# Mutating a nanobody against a Bacillales DUF1874 domain-containing protein

Target sequence: MKLALLNSLVMTGAGSYRAKELTLMEAKCLVRAYARVGDVESYIGHASTAIFLSSLLGIPVTVNRQRFRQHRNQPVVCFKLYDRVPEHKELHVQDLKTSAYAFFLLQKIE

Starting nanobody, numbered sequentially along the chain: QVQLQESGGGLVQAGGSLRLSCAASGSISSTYLVGWYRQAPGKQRELVAVILRKFTDYADSVKGRFTISRDNAKNTVYLQMDSLRPEDTAVYYCNAHDVYGDLPEYWGQGTQVTVSS

The predicted pose of the binder on its target:
Amino acid sequence: MKLALLNSLVMTGAGSYRAKELTLMEAKCLVRAYARVGDVESYIGHASTAIFLSSLLGIPVTVNRQRFRQHRNQPVVCFKLYDRVPEHKELHVQDLKTSAYAFFLLQKIE
Amino acid sequence: QVQLQESGGGLVQAGGSLRLSCAASGSISSTYLVGWYRQAPGKQRELVAVILRKFTDYADSVKGRFTISRDNAKNTVYLQMDSLRPEDTAVYYCNAHDVYGDLPEYWGQGTQVTVSS
Repeated sequence: MKLALLNSLVMTGAGSYRAKELTLMEAKCLVRAYARVGDVESYIGHASTAIFLSSLLGIPVTVNRQRFRQHRNQPVVCFKLYDRVPEHKELHVQDLKTSAYAFFLLQKIE
Repeated sequence: QVQLQESGGGLVQAGGSLRLSCAASGSISSTYLVGWYRQAPGKQRELVAVILRKFTDYADSVKGRFTISRDNAKNTVYLQMDSLRPEDTAVYYCNAHDVYGDLPEYWGQGTQVTVSS
């Protein structure tokens, strides 16, 4: 099953979930491994976030505004940005401390 | 259910090498995210190396000196530690997480590495 990449920590359906915070090292390793074989699906809705994540994770992240619904046993990596970005400012990796964002592995247990 | 056992720790002089092993009692597939963490006395546990399939990453403090690898036939993940320094002294833990499953992550009991000057 393909790994889904989201820009929020969110349950997309009823059920029981487990979330584990990932270090950047873990998130990069996980996402790059799936991207190598074409098994990453982006659900990132904004181009600025997609560009930032492409740089941060070292893989191409596309814009996709389609609705996502997590299936049982589907791996989901959630990106959470705690700082707000002005509408016209391009977000670069060097502009943010690592404490300004987090990654989570979200699993649907039910 | 997976159980992890670390081995290969010990006492070594600075500049020396050690190879740590993390052997799994159950099958760990190439879809497990496996990491080596270390914890020195009085410090927080830190991730030093991670592997999924053939992809790896390292903490800056160990990059170029440590190498993580996996032998799927032996159900074992290794950490080759070269050019060891006294600041590498810590208990080293392996951690495995199945990113496909709804199973919890697994931790080993740890192995002590001591680097004398």

All structures and effects on binding described here were predicted by computation, and none was measured.

## Round 1: Tyr58→Asn

The CDR2 mutation Tyr58→Asn left predicted binding essentially unchanged and was not kept. Tyrosine only grazed target Met25, and asparagine did the same, which suggests that the aromatic ring had contributed little to the interface.

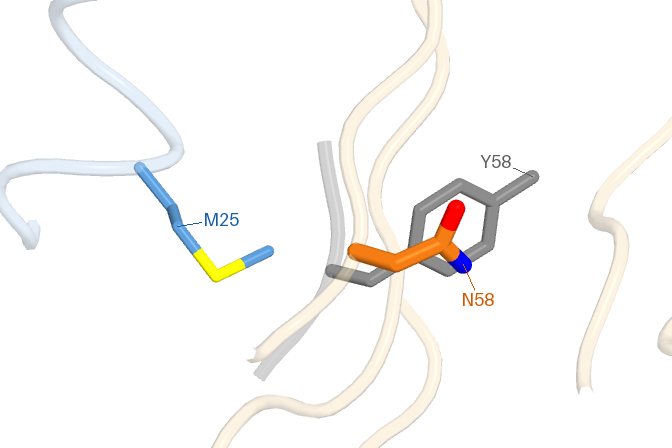
Tyr58→Asn near target Met25, with the old side chain in gray, the new one in orange and the target in blue. Here and below, any dashes link polar atoms that lie close in one sampled model; the discussion ignores those that don't recur across predictions.

## Round 2: Asp57→Gly

With Asp57→Gly in CDR2, the nanobody was predicted to bind far worse, and the mutation was dropped. Aspartate had rested against target Met25 and formed a salt bridge with target Lys28. The variant could not be placed reliably, but losing the negative charge is a plausible cause.

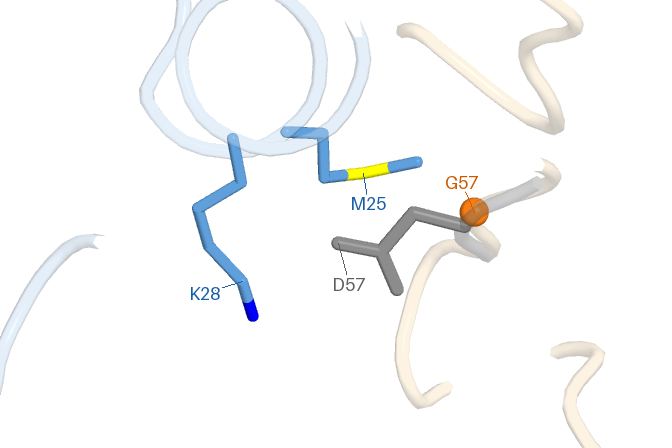
Asp57→Gly overlaid on the parent pose, with target Met25 and Lys28.

## Round 3: Asp102→Phe

Asp102→Phe in CDR3 made no appreciable difference in silico, so the parent sequence stood. Phenylalanine gave up a salt bridge with target Arg72 but kept the backbone hydrogen bond to target Arg18 and the contact with target Ile109. This salt bridge was apparently dispensable.

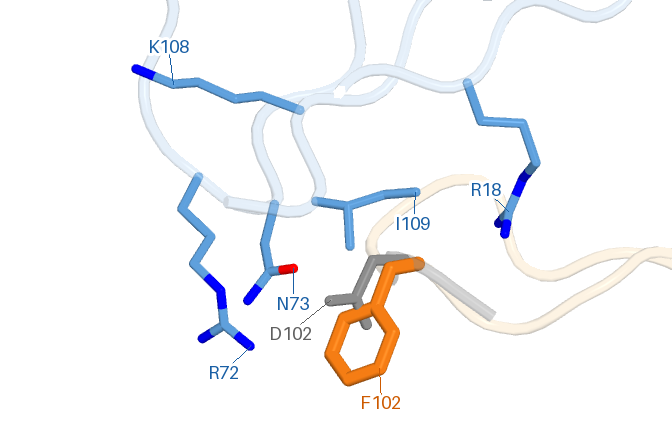
Asp102→Phe with target Arg18, Arg72 and Ile109.

## Round 4: Pro104→Arg

Predicted affinity rose with Pro104→Arg in CDR3, and the mutation entered the parent sequence. Proline had made no consistent contact, while arginine sat near target Arg18, a pairing of like charges that hardly explains a gain. However, neighboring binder Leu103 now lay against target Arg18, Ala19 and Leu105. Removing the rigid proline may have let the loop settle differently, although binder Asp98 and Tyr100 lost contacts.

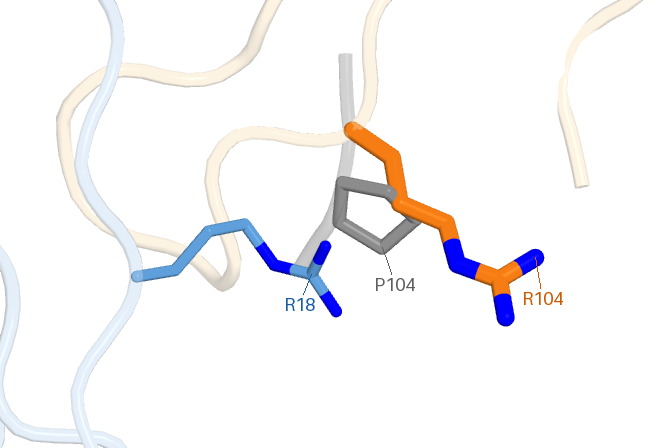
Pro104→Arg beside target Arg18.

## Round 5: Leu103→Asp

Leu103→Asp in CDR3 was predicted to destabilize the complex severely and was discarded. Leucine had covered target Arg18, Ala19, Leu105 and Gln107. No trustworthy pose emerged for the variant, but a carboxylate would probably be costly to strip of water against this partly nonpolar surface.

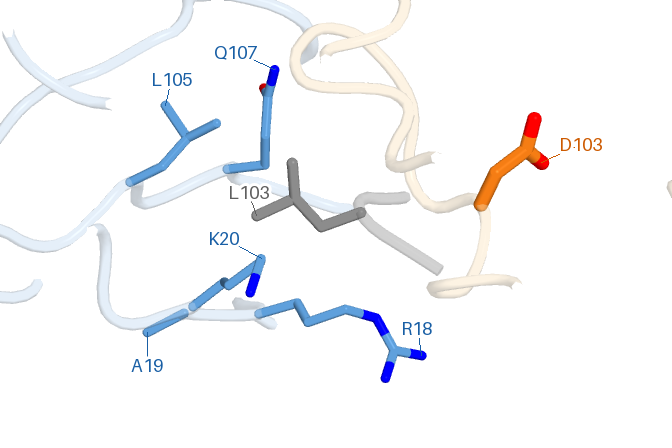
Leu103→Asp overlaid on the parent pose, with target Arg18, Ala19, Leu105 and Gln107.

## Round 6: Leu103→Ile

The Leu103→Ile variant performed about as well as the parent sequence in silico and was not adopted. Isoleucine touched the same target residues as leucine, while nearby CDR3 residues gained some contacts and lost others. The two equally sized hydrophobic side chains seemed interchangeable here.

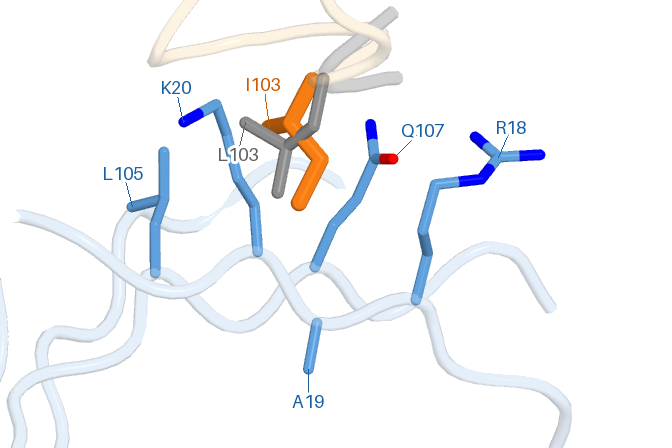
Leu103→Ile with target Arg18, Ala19, Leu105 and Gln107.

## Round 7: Val99→Leu

Predicted affinity fell sharply with Val99→Leu in CDR3, so valine stayed. Valine had nestled against target Leu30 and Leu105. Leucine kept the backbone hydrogen bond to target Gln107 but lost those hydrophobic contacts, suggesting that the site could not comfortably hold a longer side chain.

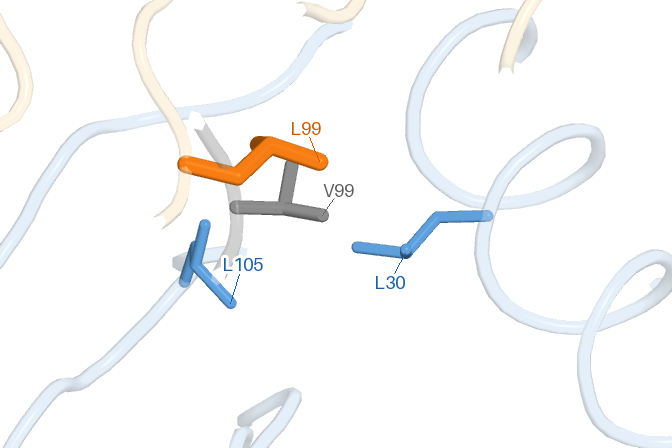
Val99→Leu with target Leu30 and Leu105.

## Round 8: Leu103→Gly

Leu103→Gly outperformed the parent sequence in silico and was carried forward with Arg104. Leucine's side-chain contacts disappeared, and glycine formed a backbone hydrogen bond to target Gln107. Binder Leu52 also gained contact with target Cys29, and binder Glu105 with target Lys20. Glycine's small size and flexibility may have let the backbone fit the target strand more closely.

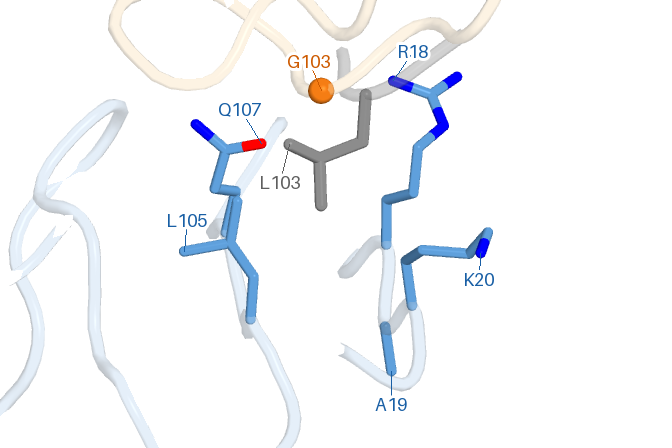
Leu103→Gly with target Arg18, Lys20, Leu105 and Gln107.

## Round 9: Gly101→Phe

Gly101→Phe in CDR3 was expected to hurt binding and was rejected. Glycine's backbone hydrogen bond to target Gln107 gave way to a contact between phenylalanine and target Asn73. Binder Tyr100 also lost touch with target Tyr34, and binder Leu52 with target Cys29, so the added bulk may have disturbed the surrounding fit.

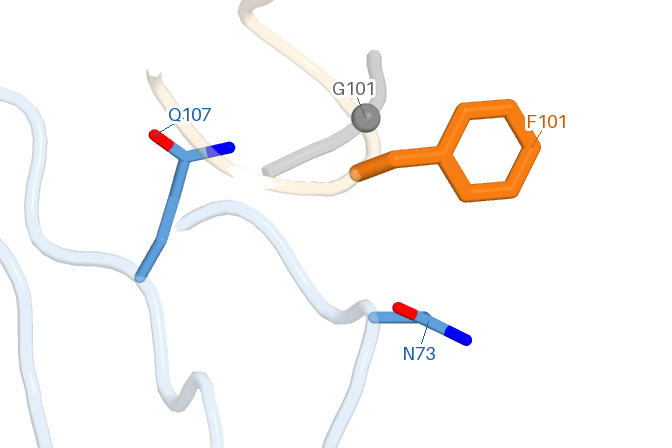
Gly101→Phe with target Asn73 and Gln107.

## Round 10: Gly101→Glu

The Gly101→Glu variant was predicted to bind worse, and glycine remained. Glutamate preserved the backbone hydrogen bond to target Gln107, yet binder Tyr100 and Leu52 lost the same contacts as in the previous round. Since such different residues had similar effects, this position probably had little room for a side chain.

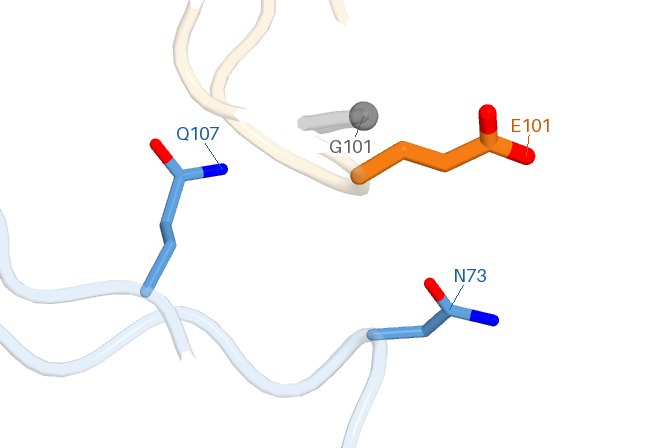
Gly101→Glu with target Asn73 and Gln107.

## Round 11: Gly103→Thr

Gly103→Thr underperformed by a wide margin in silico and was set aside. Threonine touched target Gln107 and, like glycine, hydrogen-bonded to it, but binder Asp102 lost its backbone hydrogen bond to target Arg18. A polar, branched side chain may have suited neither this surface nor the shape of the loop.

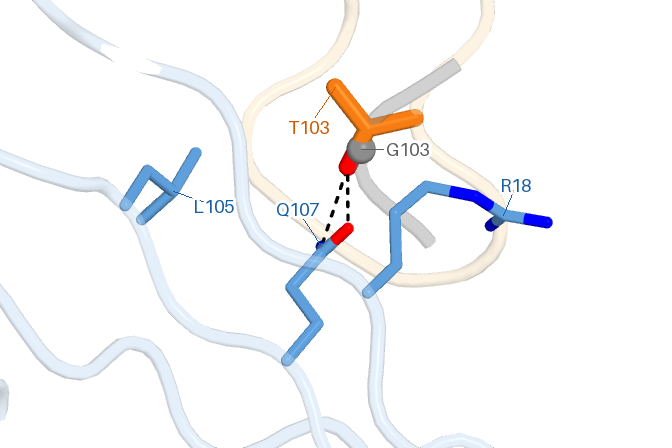
Gly103→Thr with target Arg18, Leu105 and Gln107.

## Round 12: Leu33→Phe

In CDR1, Leu33→Phe was predicted to destabilize the complex greatly and was not kept. Leucine had touched target Glu26, and phenylalanine reached target Cys29 and Leu30 as well. Meanwhile, binder Asp57 lost its salt bridge with target Lys28, and binder Leu47 and Leu52 lost contacts. The ring seemingly made room for itself at its neighbors' expense.

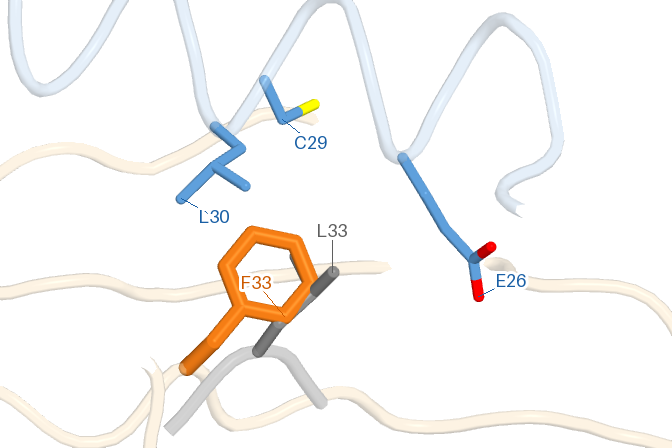
Leu33→Phe with target Glu26, Cys29 and Leu30.

## Round 13: Asp57→Arg

Asp57→Arg caused a steep fall in predicted affinity, leaving the parent sequence as it was. The mutation removed the acidic partner of target Lys28, and the variant's placement was too uncertain to show new contacts. A positive charge would likely be repelled by target Lys28 and Arg32.

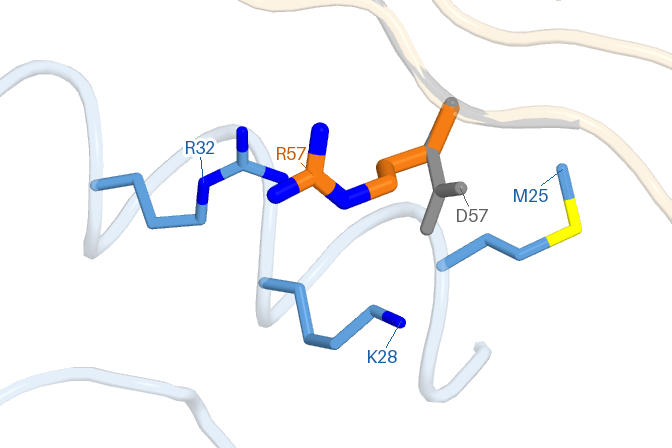
Asp57→Arg overlaid on the parent pose, with target Met25, Lys28 and Arg32.

## Round 14: Gly103→Phe

With Gly103→Phe, the nanobody was predicted to bind worse, so glycine was retained. The ring spread across target Arg18, Leu105, Leu106 and Gln107, but the backbone hydrogen bond to Gln107 was gone. Broad hydrophobic contact apparently could not replace the close backbone approach that glycine allowed.

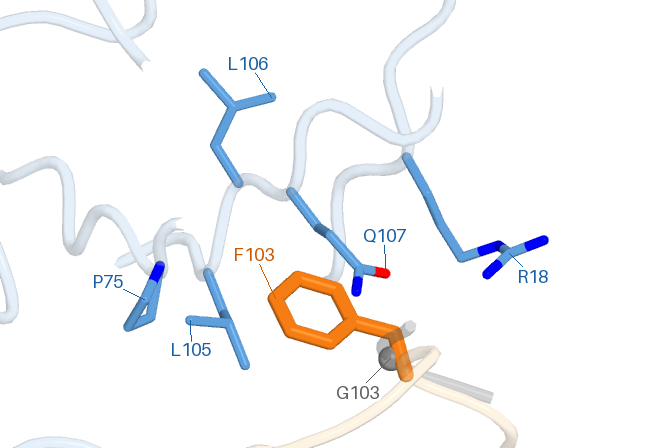
Gly103→Phe with target Arg18, Leu105, Leu106 and Gln107.

## Round 15: Tyr100→Glu

Tyr100→Glu in CDR3 was predicted to stabilize the complex and joined the parent sequence. Tyrosine had simply leaned on target Tyr34, whereas glutamate also hydrogen-bonded to it and reached target Pro75. Binder Leu52 and Arg53 gained contact with target Tyr34, and binder Asp98 regained its backbone hydrogen bond to target Gln107. A slimmer hydrogen-bond acceptor may have let both loops gather around the target tyrosine.

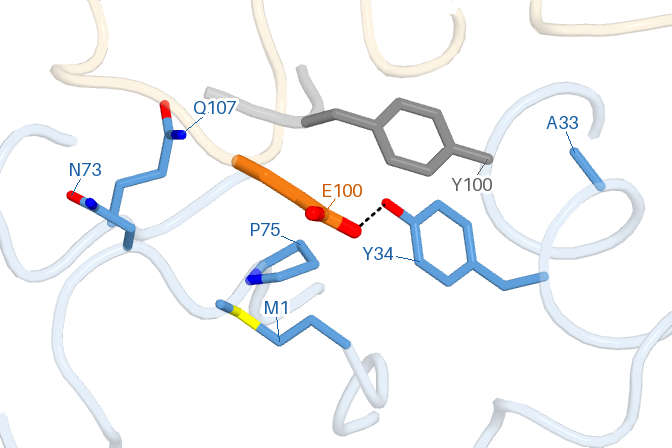
Tyr100→Glu with target Tyr34, Pro75 and Gln107.

## Round 16: Asp57→Glu

Predicted affinity held roughly steady with Asp57→Glu, which was not adopted. The longer side chain lay along target Met25, Lys28 and Cys29, and its salt bridge moved from target Lys28 to Arg32. Negative charge appeared to matter more than which basic residue received it.

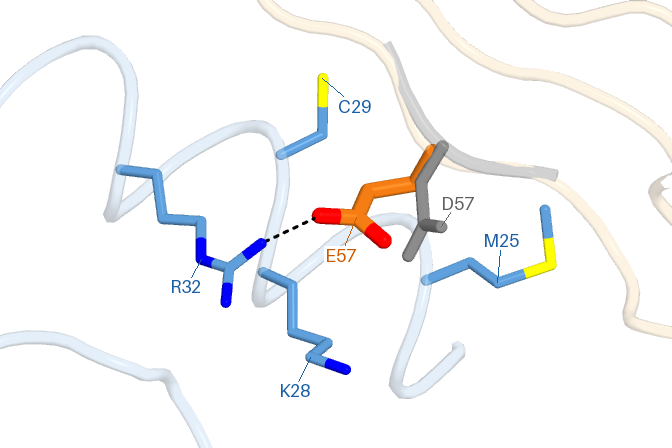
Asp57→Glu with target Met25, Lys28, Cys29 and Arg32.

## Round 17: Val99→Phe

Val99→Phe was expected to hurt binding badly and was dropped. Phenylalanine kept valine's contacts with target Leu30, Tyr34 and Leu105 and its backbone hydrogen bond to target Gln107, so these do not explain the loss. Crowding is possible, because binder Leu52 parted from target Tyr34 and binder Glu100 from target Pro75.

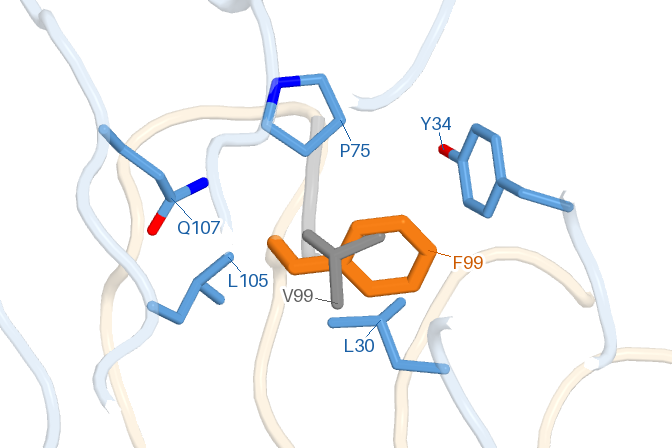
Val99→Phe with target Leu30, Tyr34, Pro75 and Leu105.

## Round 18: Val99→Lys

The Val99→Lys variant was predicted to bind far worse and was rejected. Lysine held none of valine's contacts, the nanobody shifted, and CDR2 lost contacts with target Tyr34 and Arg32. A long, charged side chain was probably incompatible with this snug hydrophobic site.

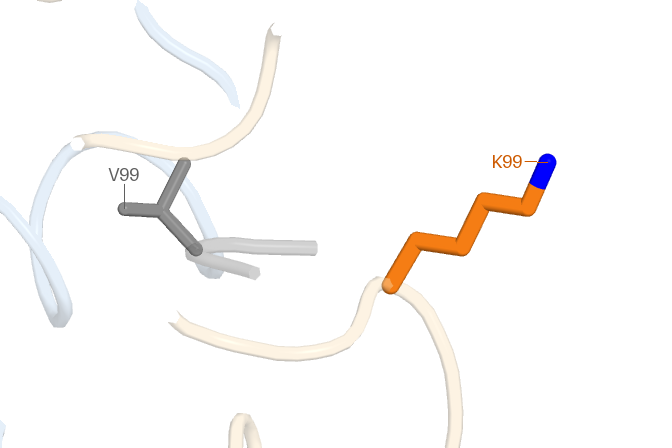
Val99→Lys with the parent nanobody overlaid on the new pose and no target residue near enough to draw.

## The resulting design

The best design carried Tyr100→Glu, Leu103→Gly and Pro104→Arg, all in CDR3. It was predicted to bind far better than the starting nanobody, and its interface was modelled with confidence.

Final sequence: QVQLQESGGGLVQAGGSLRLSCAASGSISSTYLVGWYRQAPGKQRELVAVILRKFTDYADSVKGRFTISRDNAKNTVYLQMDSLRPEDTAVYYCNAHDVEGDGREYWGQGTQVTVSS

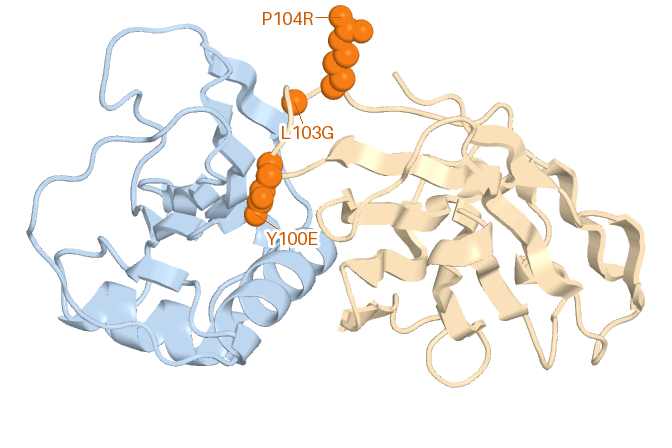
The final complex, with the target in pale blue, the nanobody in pale orange and the mutated side chains as orange spheres.

## What the predictions favored for this target

Along the target helix from Met25 to Arg36, the modelled interface rested on hydrophobic binder residues Leu33, Leu47, Val50, Leu52 and Phe55, with binder Tyr37 hydrogen-bonding to target Glu26. Of these, only Leu33 was varied, and it was strongly preferred to phenylalanine. At binder position 57, the predictions favored either acidic side chain facing target Lys28 and Arg32.

In CDR3, they favored compact, hydrophobic Val99 against target Leu30, Tyr34 and Leu105, and Glu100 as a hydrogen-bond partner for target Tyr34. Glycine did best at binder positions 101 and 103, in a stretch that met target Gln107 and Arg18 through backbone hydrogen bonds. Arginine was preferred to proline at binder position 104, possibly for loop shape, while positions 58 and 102 tolerated the substitutions tried.

The changes to avoid in the binder, according to these predictions, were removing or reversing the charge at 57, enlarging 33 or 99, and adding side chains at 101 or 103, especially polar ones at 103.